The target is an ANTAR domain-containing protein from an unclassified Streptomyces, possibly just one domain of it.

Target sequence: MTAEDPDDLTEGCGRTPSVQEGAAAEAARMAEEIRQLREAVASHAAVDQAIGVLVALAHIDPTRGFGMLREVSQRSNTKLRNVAEQIVEWPSTGHLTDPVRRALLGALAAAGRTWTP

Starting nanobody, numbered sequentially along the chain: QVQLVESGGGLVQAGDSLRLSCAASGRTSGIANTGWFRQALGKEREFVAVIVPLEESTYYTDSVKGRFTISRDNAKNTVYLQMNSLKPEDTAVYYCARQKVLLGVPSFRVSDFDYWGQGTQVTVSS

In silico complex, binder last:
Amino acid sequence: MTAEDPDDLTEGCGRTPSVQEGAAAEAARMAEEIRQLREAVASHAAVDQAIGVLVALAHIDPTRGFGMLREVSQRSNTKLRNVAEQIVEWPSTGHLTDPVRRALLGALAAAGRTWTP
Amino acid sequence: QVQLVESGGGLVQAGDSLRLSCAASGRTSGIANTGWFRQALGKEREFVAVIVPLEESTYYTDSVKGRFTISRDNAKNTVYLQMNSLKPEDTAVYYCARQKVLLGVPSFRVSDFDYWGQGTQVTVSS
């Protein structure tokens, strides 16, 4: 049994129109989804840039770059975006955290990227 | 496009210390593997030391272990060779060299380095 009209200039007390509560909840869900999508876009940009760094500096096959970054992320227990951001800055800062550095070293070795002895 | 410039060489007495510097300019990065090689008169260029930023490791030829230390300053794009307890047999032209491609495994071979400096003379008298 419904007791209200969406058009109602109602009342702030008790059970107000469920349409208004539903709309607010949907707006909150949409706002959160937009925030999450914006984060995903920023993460993809950092990943693409990091692949470019690895191609330029380590001559890896570009088609394998995303999988390598995912492996580094998993082995270092570090979020993919954070791994990518470290690699993008690495040529200028000279720094990777120890877990990311070790994971990247291992991933390059597993891919057969080694210096000639 | 990439220049490496060595400095810090000179004439010293046996037992003295010197610090060589290798300043890099152009489109290169301090995360690249950088090494020192030396060439004594009438001999082939030989490996001395290499720093490998990805491994956070350094490697030395046996005759300099414990006496020489390679280090880097990425902010200045400069690599150093601290040479202690110098001996007459260390007399040579010292060359800085840098690899173009980053990998985690060191290389000790002249042919694996892409950029070279002009060299700096180190002479150790008896």

None of these binders was made or assayed, so all structures and outcomes are predictions.

The first mutant, S29→Y/N33→D/L54→V/E55→F, ranked far lower than the starting design, which stayed the baseline. In CDR1, S29 had hydrogen-bonded to the backbone of target P91, while N33 had no steady contact. In CDR2, L54 had rested against target W90, L104 and L105, and the backbones of L54 and E55 had hydrogen-bonded to target R101. Valine may be too short for that hydrophobic patch, but the mutant could not be placed reliably on the target.

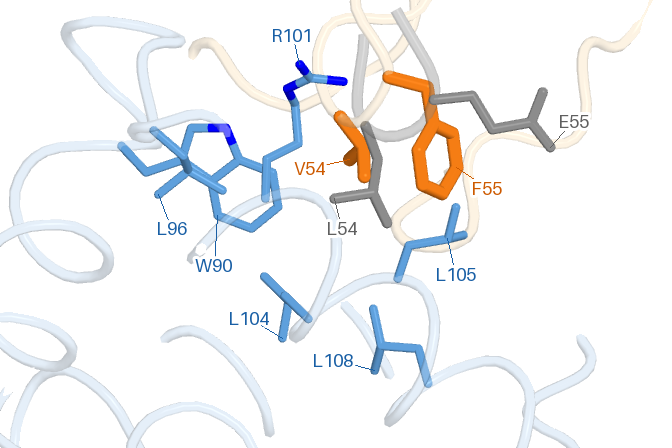
L54→V and E55→F near target W90, R101, L104 and L105, with old side chains gray, new ones orange and target residues blue. These views use one predicted model apiece and draw its polar contacts as dashes; the discussion ignores those that don't recur across predictions.

L54→F/E55→P/V105→T/P106→L was predicted to be very harmful. Proline has no amide hydrogen and restricts the backbone, so it may have disturbed the CDR2 hydrogen bonds to target R101. In CDR3, threonine added polarity where V105 had lain against target T114 and W115, while P106 had no stable contact to lose. No dependable pose emerged to test these ideas.

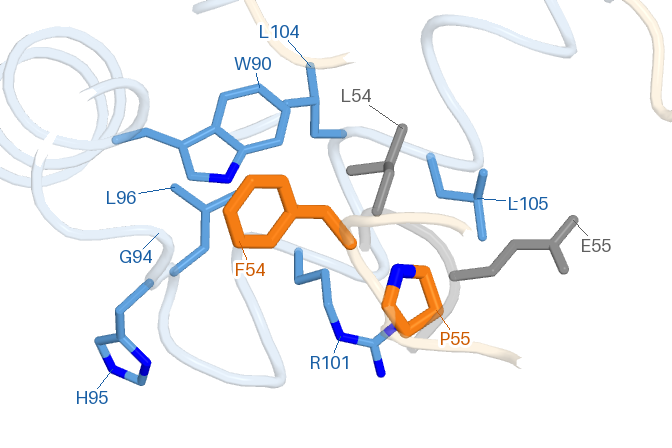
L54→F and E55→P laid onto the baseline pose, near target W90, R101, L104 and L105.

With E55→D/K100→R/L102→G/S107→I, the ranking fell sharply and the binding mode became uncertain. CDR3 residue L102 had packed against target L57 and W90 and shared a backbone hydrogen bond with that same leucine. Glycine removes the side chain and loosens the backbone, making it a plausible culprit. Aspartate also shortened E55, which had touched target L105, whereas K100 and S107 had only grazed the target.

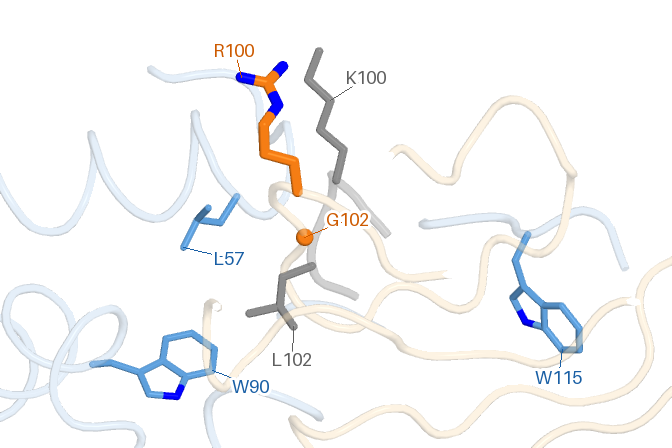
L102→G and K100→R near target L57, W90 and W115.

I31→L/L102→I/G104→A/R109→S also ranked much lower, with no trustworthy pose. I31 in CDR1 had sat against target W90, P91 and G94, and G104 in CDR3 had brushed target L105. The first three substitutions were chemically mild, while serine removed the long side chain of R109, which had hydrogen-bonded to the backbone of target P117. The old contacts did not reveal which mattered.

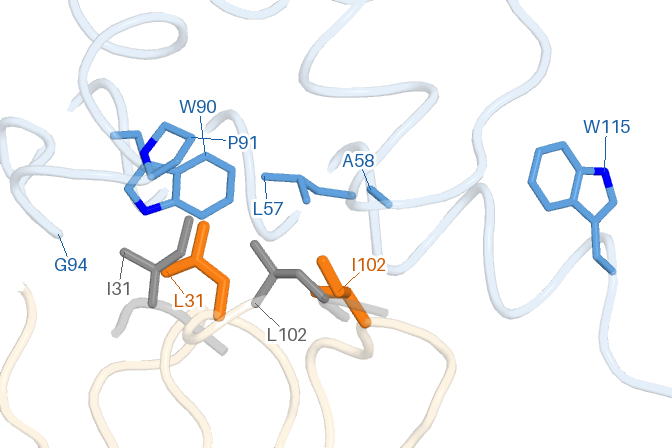
L102→I and I31→L near target L57, W90, P91 and G94.

The prediction for E55→H/V105→Y/P106→S/R109→F was strongly harmful. Three of these substitutions fell in the stretch of CDR3 facing the target's C-terminal tail. Tyrosine added bulk where V105 had met target T114 and W115, and phenylalanine could not donate the side-chain hydrogen bond that R109 had given target P117. Either might have hurt, as might the CDR2 change, but the complex was too uncertain to say.

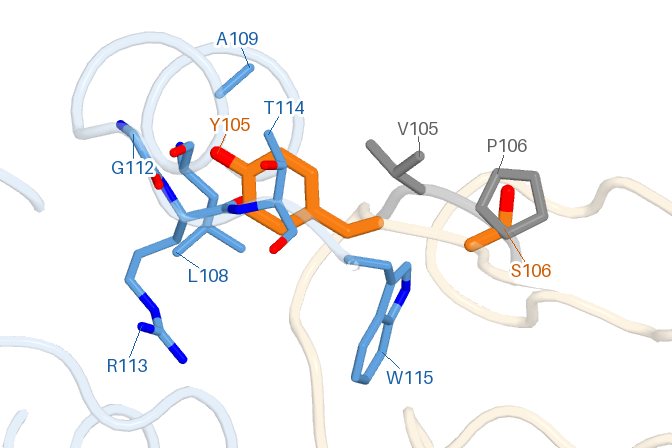
V105→Y and P106→S laid onto the baseline pose, near target R113, T114 and W115.

I31→P/L103→W/P106→E/R109→M ranked well below the baseline and gave no convincing complex. Proline may have reshaped CDR1 where I31 had covered target W90 and P91. Tryptophan demanded more room than L103 had occupied against target W115, and methionine gave up the arginine's hydrogen-bonding group.

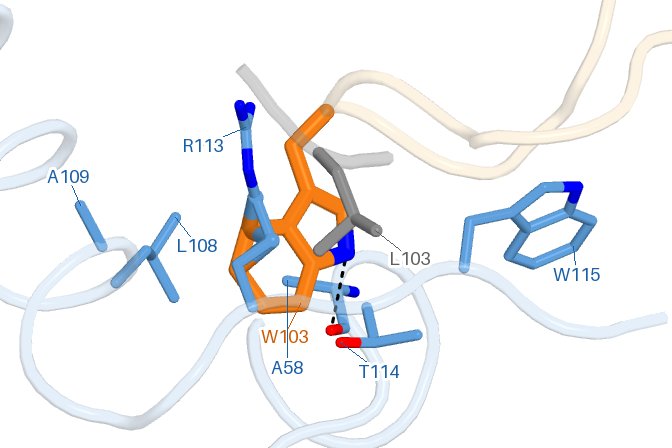
L103→W near target L108, A109, T114 and W115.

The double mutant I31→E/L103→D was predicted to be highly harmful. Both substitutions put a carboxylate where a hydrophobic side chain had touched a tryptophan, target W90 for binder position 31 and target W115 for position 103. Burying a charge without a partner is costly, which could explain the result, although no reliable pose was available to confirm it.

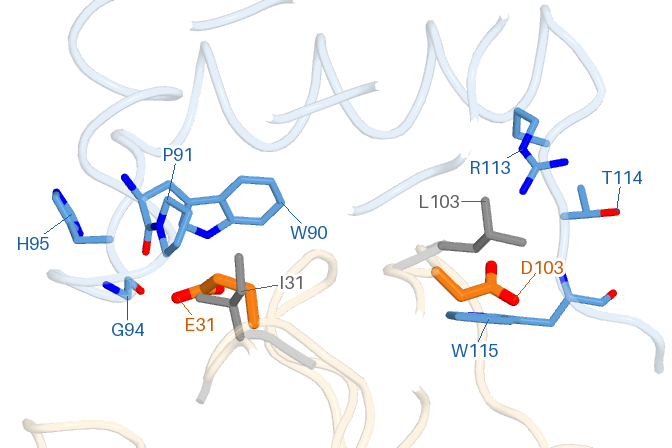
L103→D and I31→E laid onto the baseline pose, near target W90, P91 and W115.

A steep drop in rank followed I31→L/L54→E/L103→W/R109→I. Glutamate seemed a poor match for the nonpolar surface of target W90, L104 and L105 that binder L54 had covered. The other three substitutions had all held or altered contacts too, around target W90, W115 and P117, and with the placement unresolved the blame could not be divided.

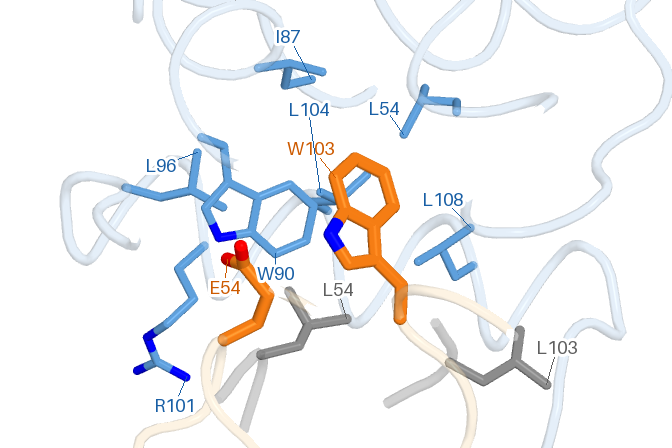
L103→W and L54→E laid onto the baseline pose, near target W90, R101, L104 and L108.

I31→T/E56→D/L102→I/G104→A came out far lower as well, again without a credible pose. E56 in CDR2 had formed a salt bridge with target R101 while lying near the like-charged target D98. Aspartate kept the charge but shortened the reach. Threonine made position 31 smaller and more polar beside target W90. Either could have weakened the predicted interface, though the two CDR3 changes could not be excluded.

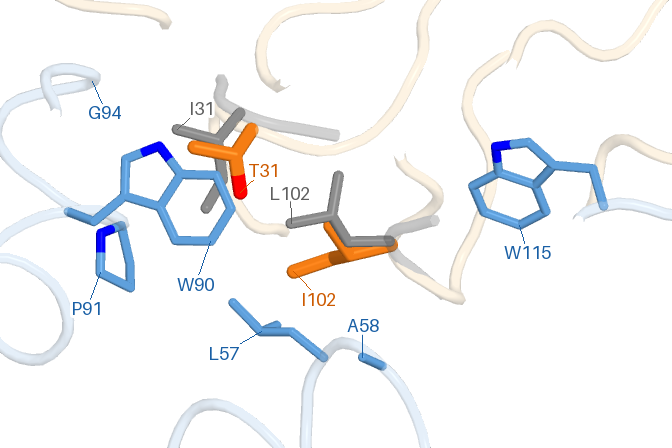
L102→I and I31→T laid onto the baseline pose, near target L57, W90, P91 and G94.

L54→F/G104→S was predicted to be severely harmful. G104 had scarcely met target L105, whereas binder L54 had nestled among three hydrophobic target side chains. A rigid ring might fit there less well than leucine, and serine offered little to a nonpolar neighbor. The mutant's position on the target remained undetermined.

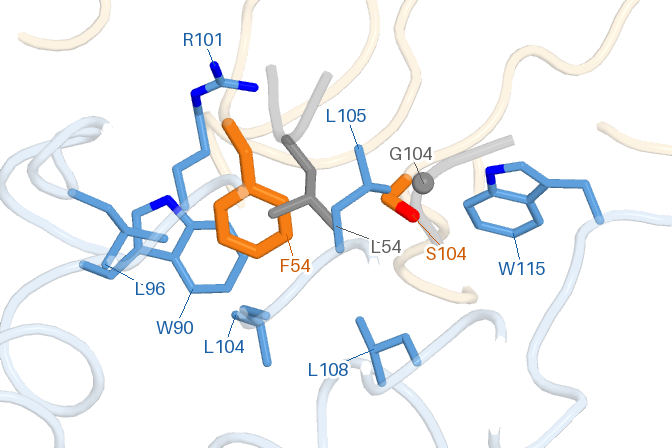
L54→F and G104→S laid onto the baseline pose, near target W90, L104, L105 and W115.

L54→Y/L103→F/S107→Y/D112→T ranked much lower and had no well-defined pose. S107 and D112 in CDR3 had only skimmed target T116, so the better-packed leucines were the more obvious suspects. Valine, glutamate, phenylalanine and tyrosine at binder position 54 had now all appeared in poorly ranked mutants. That suggested a preference for leucine, though none had been tried alone.

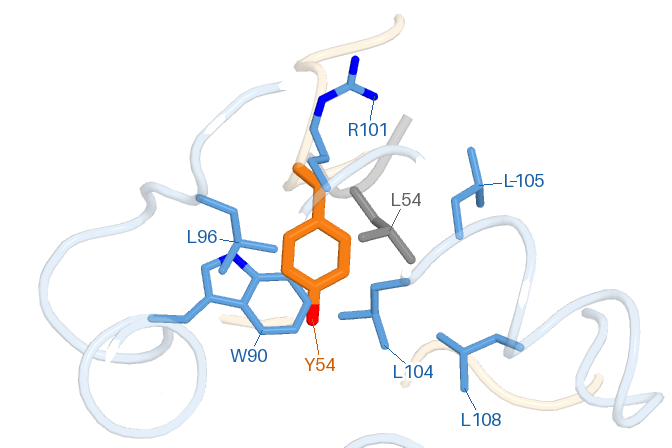
L54→Y laid onto the baseline pose, near target W90, R101, L104 and L105.

For S29→I/E55→G/L102→M/P106→Y, the predicted effect was very harmful, and the starting design remained the baseline. Isoleucine lacked the hydroxyl with which S29 had bonded to target P91. Glycine stripped away the side chain next to target L105, and methionine put a more flexible chain against target L57 and W90. With no secure pose, their separate effects stayed unknown.

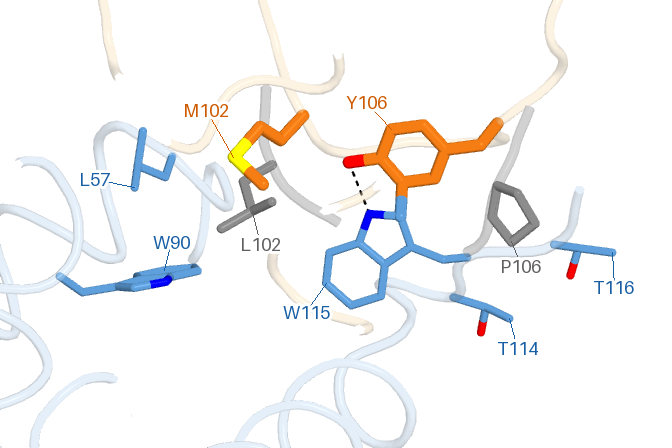
L102→M and P106→Y near target L57, W90, T114 and W115.

G104→V/P106→H ranked higher and became the new baseline. Where glycine had hardly reached target L105, V104 packed against target L105 and T114 and made backbone hydrogen bonds with target R113 and W115. H106 lay against target P117, whereas proline had held no steady contact. Valine offers more nonpolar surface than the alanine or serine tried earlier and favors an extended backbone, which may have helped CDR3 pair with the target's tail. Both positions gained contacts, so neither could take sole credit.

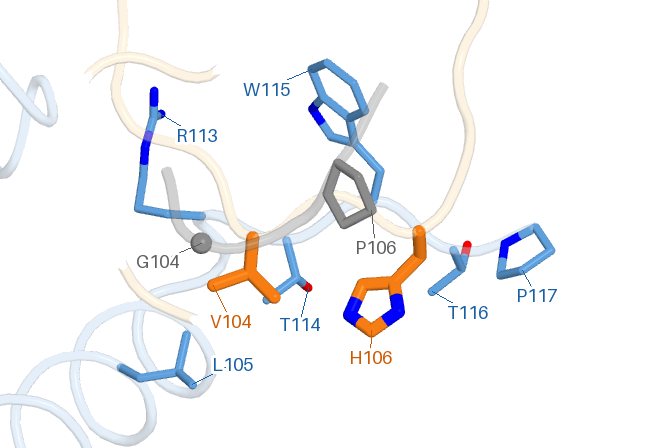
G104→V and P106→H near target L105, R113, T114, W115 and P117.

On that baseline, S29→R/V101→L/L102→I/S107→R was predicted to be helpful, and all four substitutions were carried forward. R29 bonded to target P91 backbone to backbone and gained packing against target T93 and G94. L101 kept the valine's contact with target H59 but traded target A58 for L57, perhaps through its longer reach. I102 preserved the leucine's backbone bond and its packing on target L57 and W90, while R107, like serine, barely met the tail. L102→I had featured in two poorly ranked mutants, but was evidently tolerated in this combination.

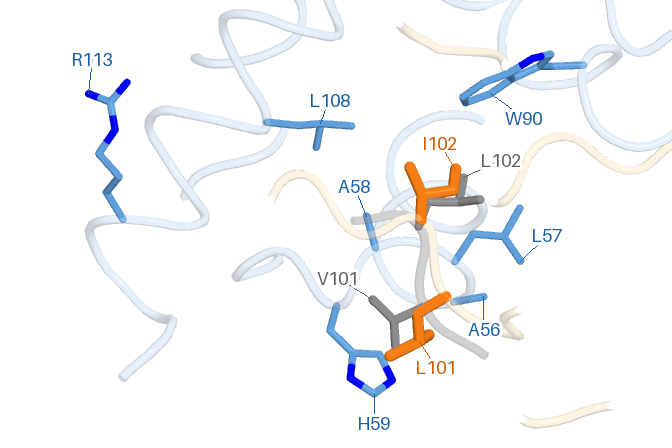
L102→I and V101→L near target L57, A58, H59 and W90.

E56→R/L103→I was predicted to be harmless, ranking about level with the baseline, and was not kept. E56 had paired with target R101 while sitting near target D98. R56 reversed this, forming a salt bridge with the aspartate while approaching the like-charged arginine, so one attraction and one repulsion remained. L103 by now had no steady contact, and I103 only brushed target W115, against which binder R107 also came to pack.

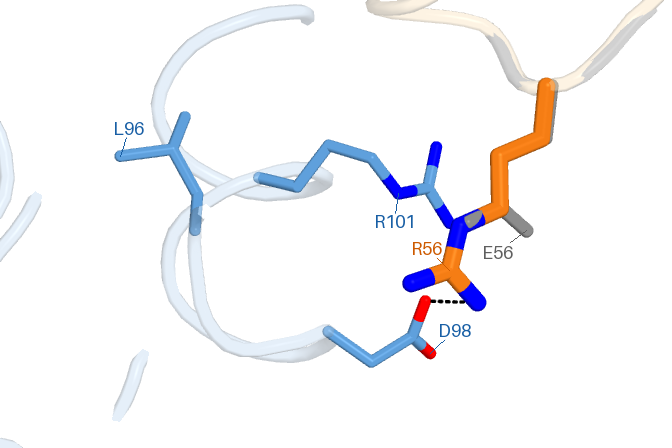
E56→R near target L96, D98 and R101.

The best design was therefore S29→R/V101→L/L102→I/G104→V/P106→H/S107→R. It ranked far higher than the start, with a moderately confident predicted interface. In this model V104 packed against target L108 and A109, and the earlier contacts with the tail were no longer prominent, so that pairing was uncertain.

Final sequence: QVQLVESGGGLVQAGDSLRLSCAASGRTRGIANTGWFRQALGKEREFVAVIVPLEESTYYTDSVKGRFTISRDNAKNTVYLQMNSLKPEDTAVYYCARQKLILVVHRFRVSDFDYWGQGTQVTVSS

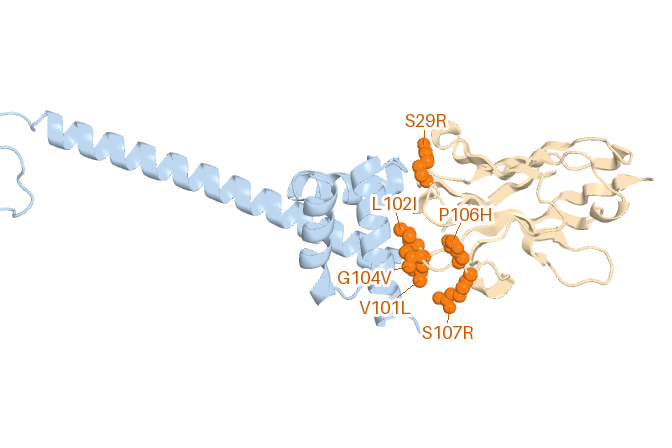
The whole final complex, with the target pale blue, the binder pale orange and side chains that differ from the start as orange spheres.

Overall, the predictions favor aliphatic side chains over the target's hydrophobic surface. Binder I31, L54 and I102 surround target W90, with L54 extending to target L105. Binder L101 and I102 cover target L57, and V104 meets target L108 and A109. Hydrogen bonds frame this patch, linking binder R29 to target P91, framework N74 to target T93, L54 to target R101 and I102 to target L57. Binder position 56 appears to accept either charge, since the target offers both D98 and R101.

The predictions argue against charged or polar residues at binder positions 31 and 54, aromatic rings at 54, glycine at 102, and proline or glycine at 55. All of these occurred alongside other substitutions, so they are cautions rather than isolated effects.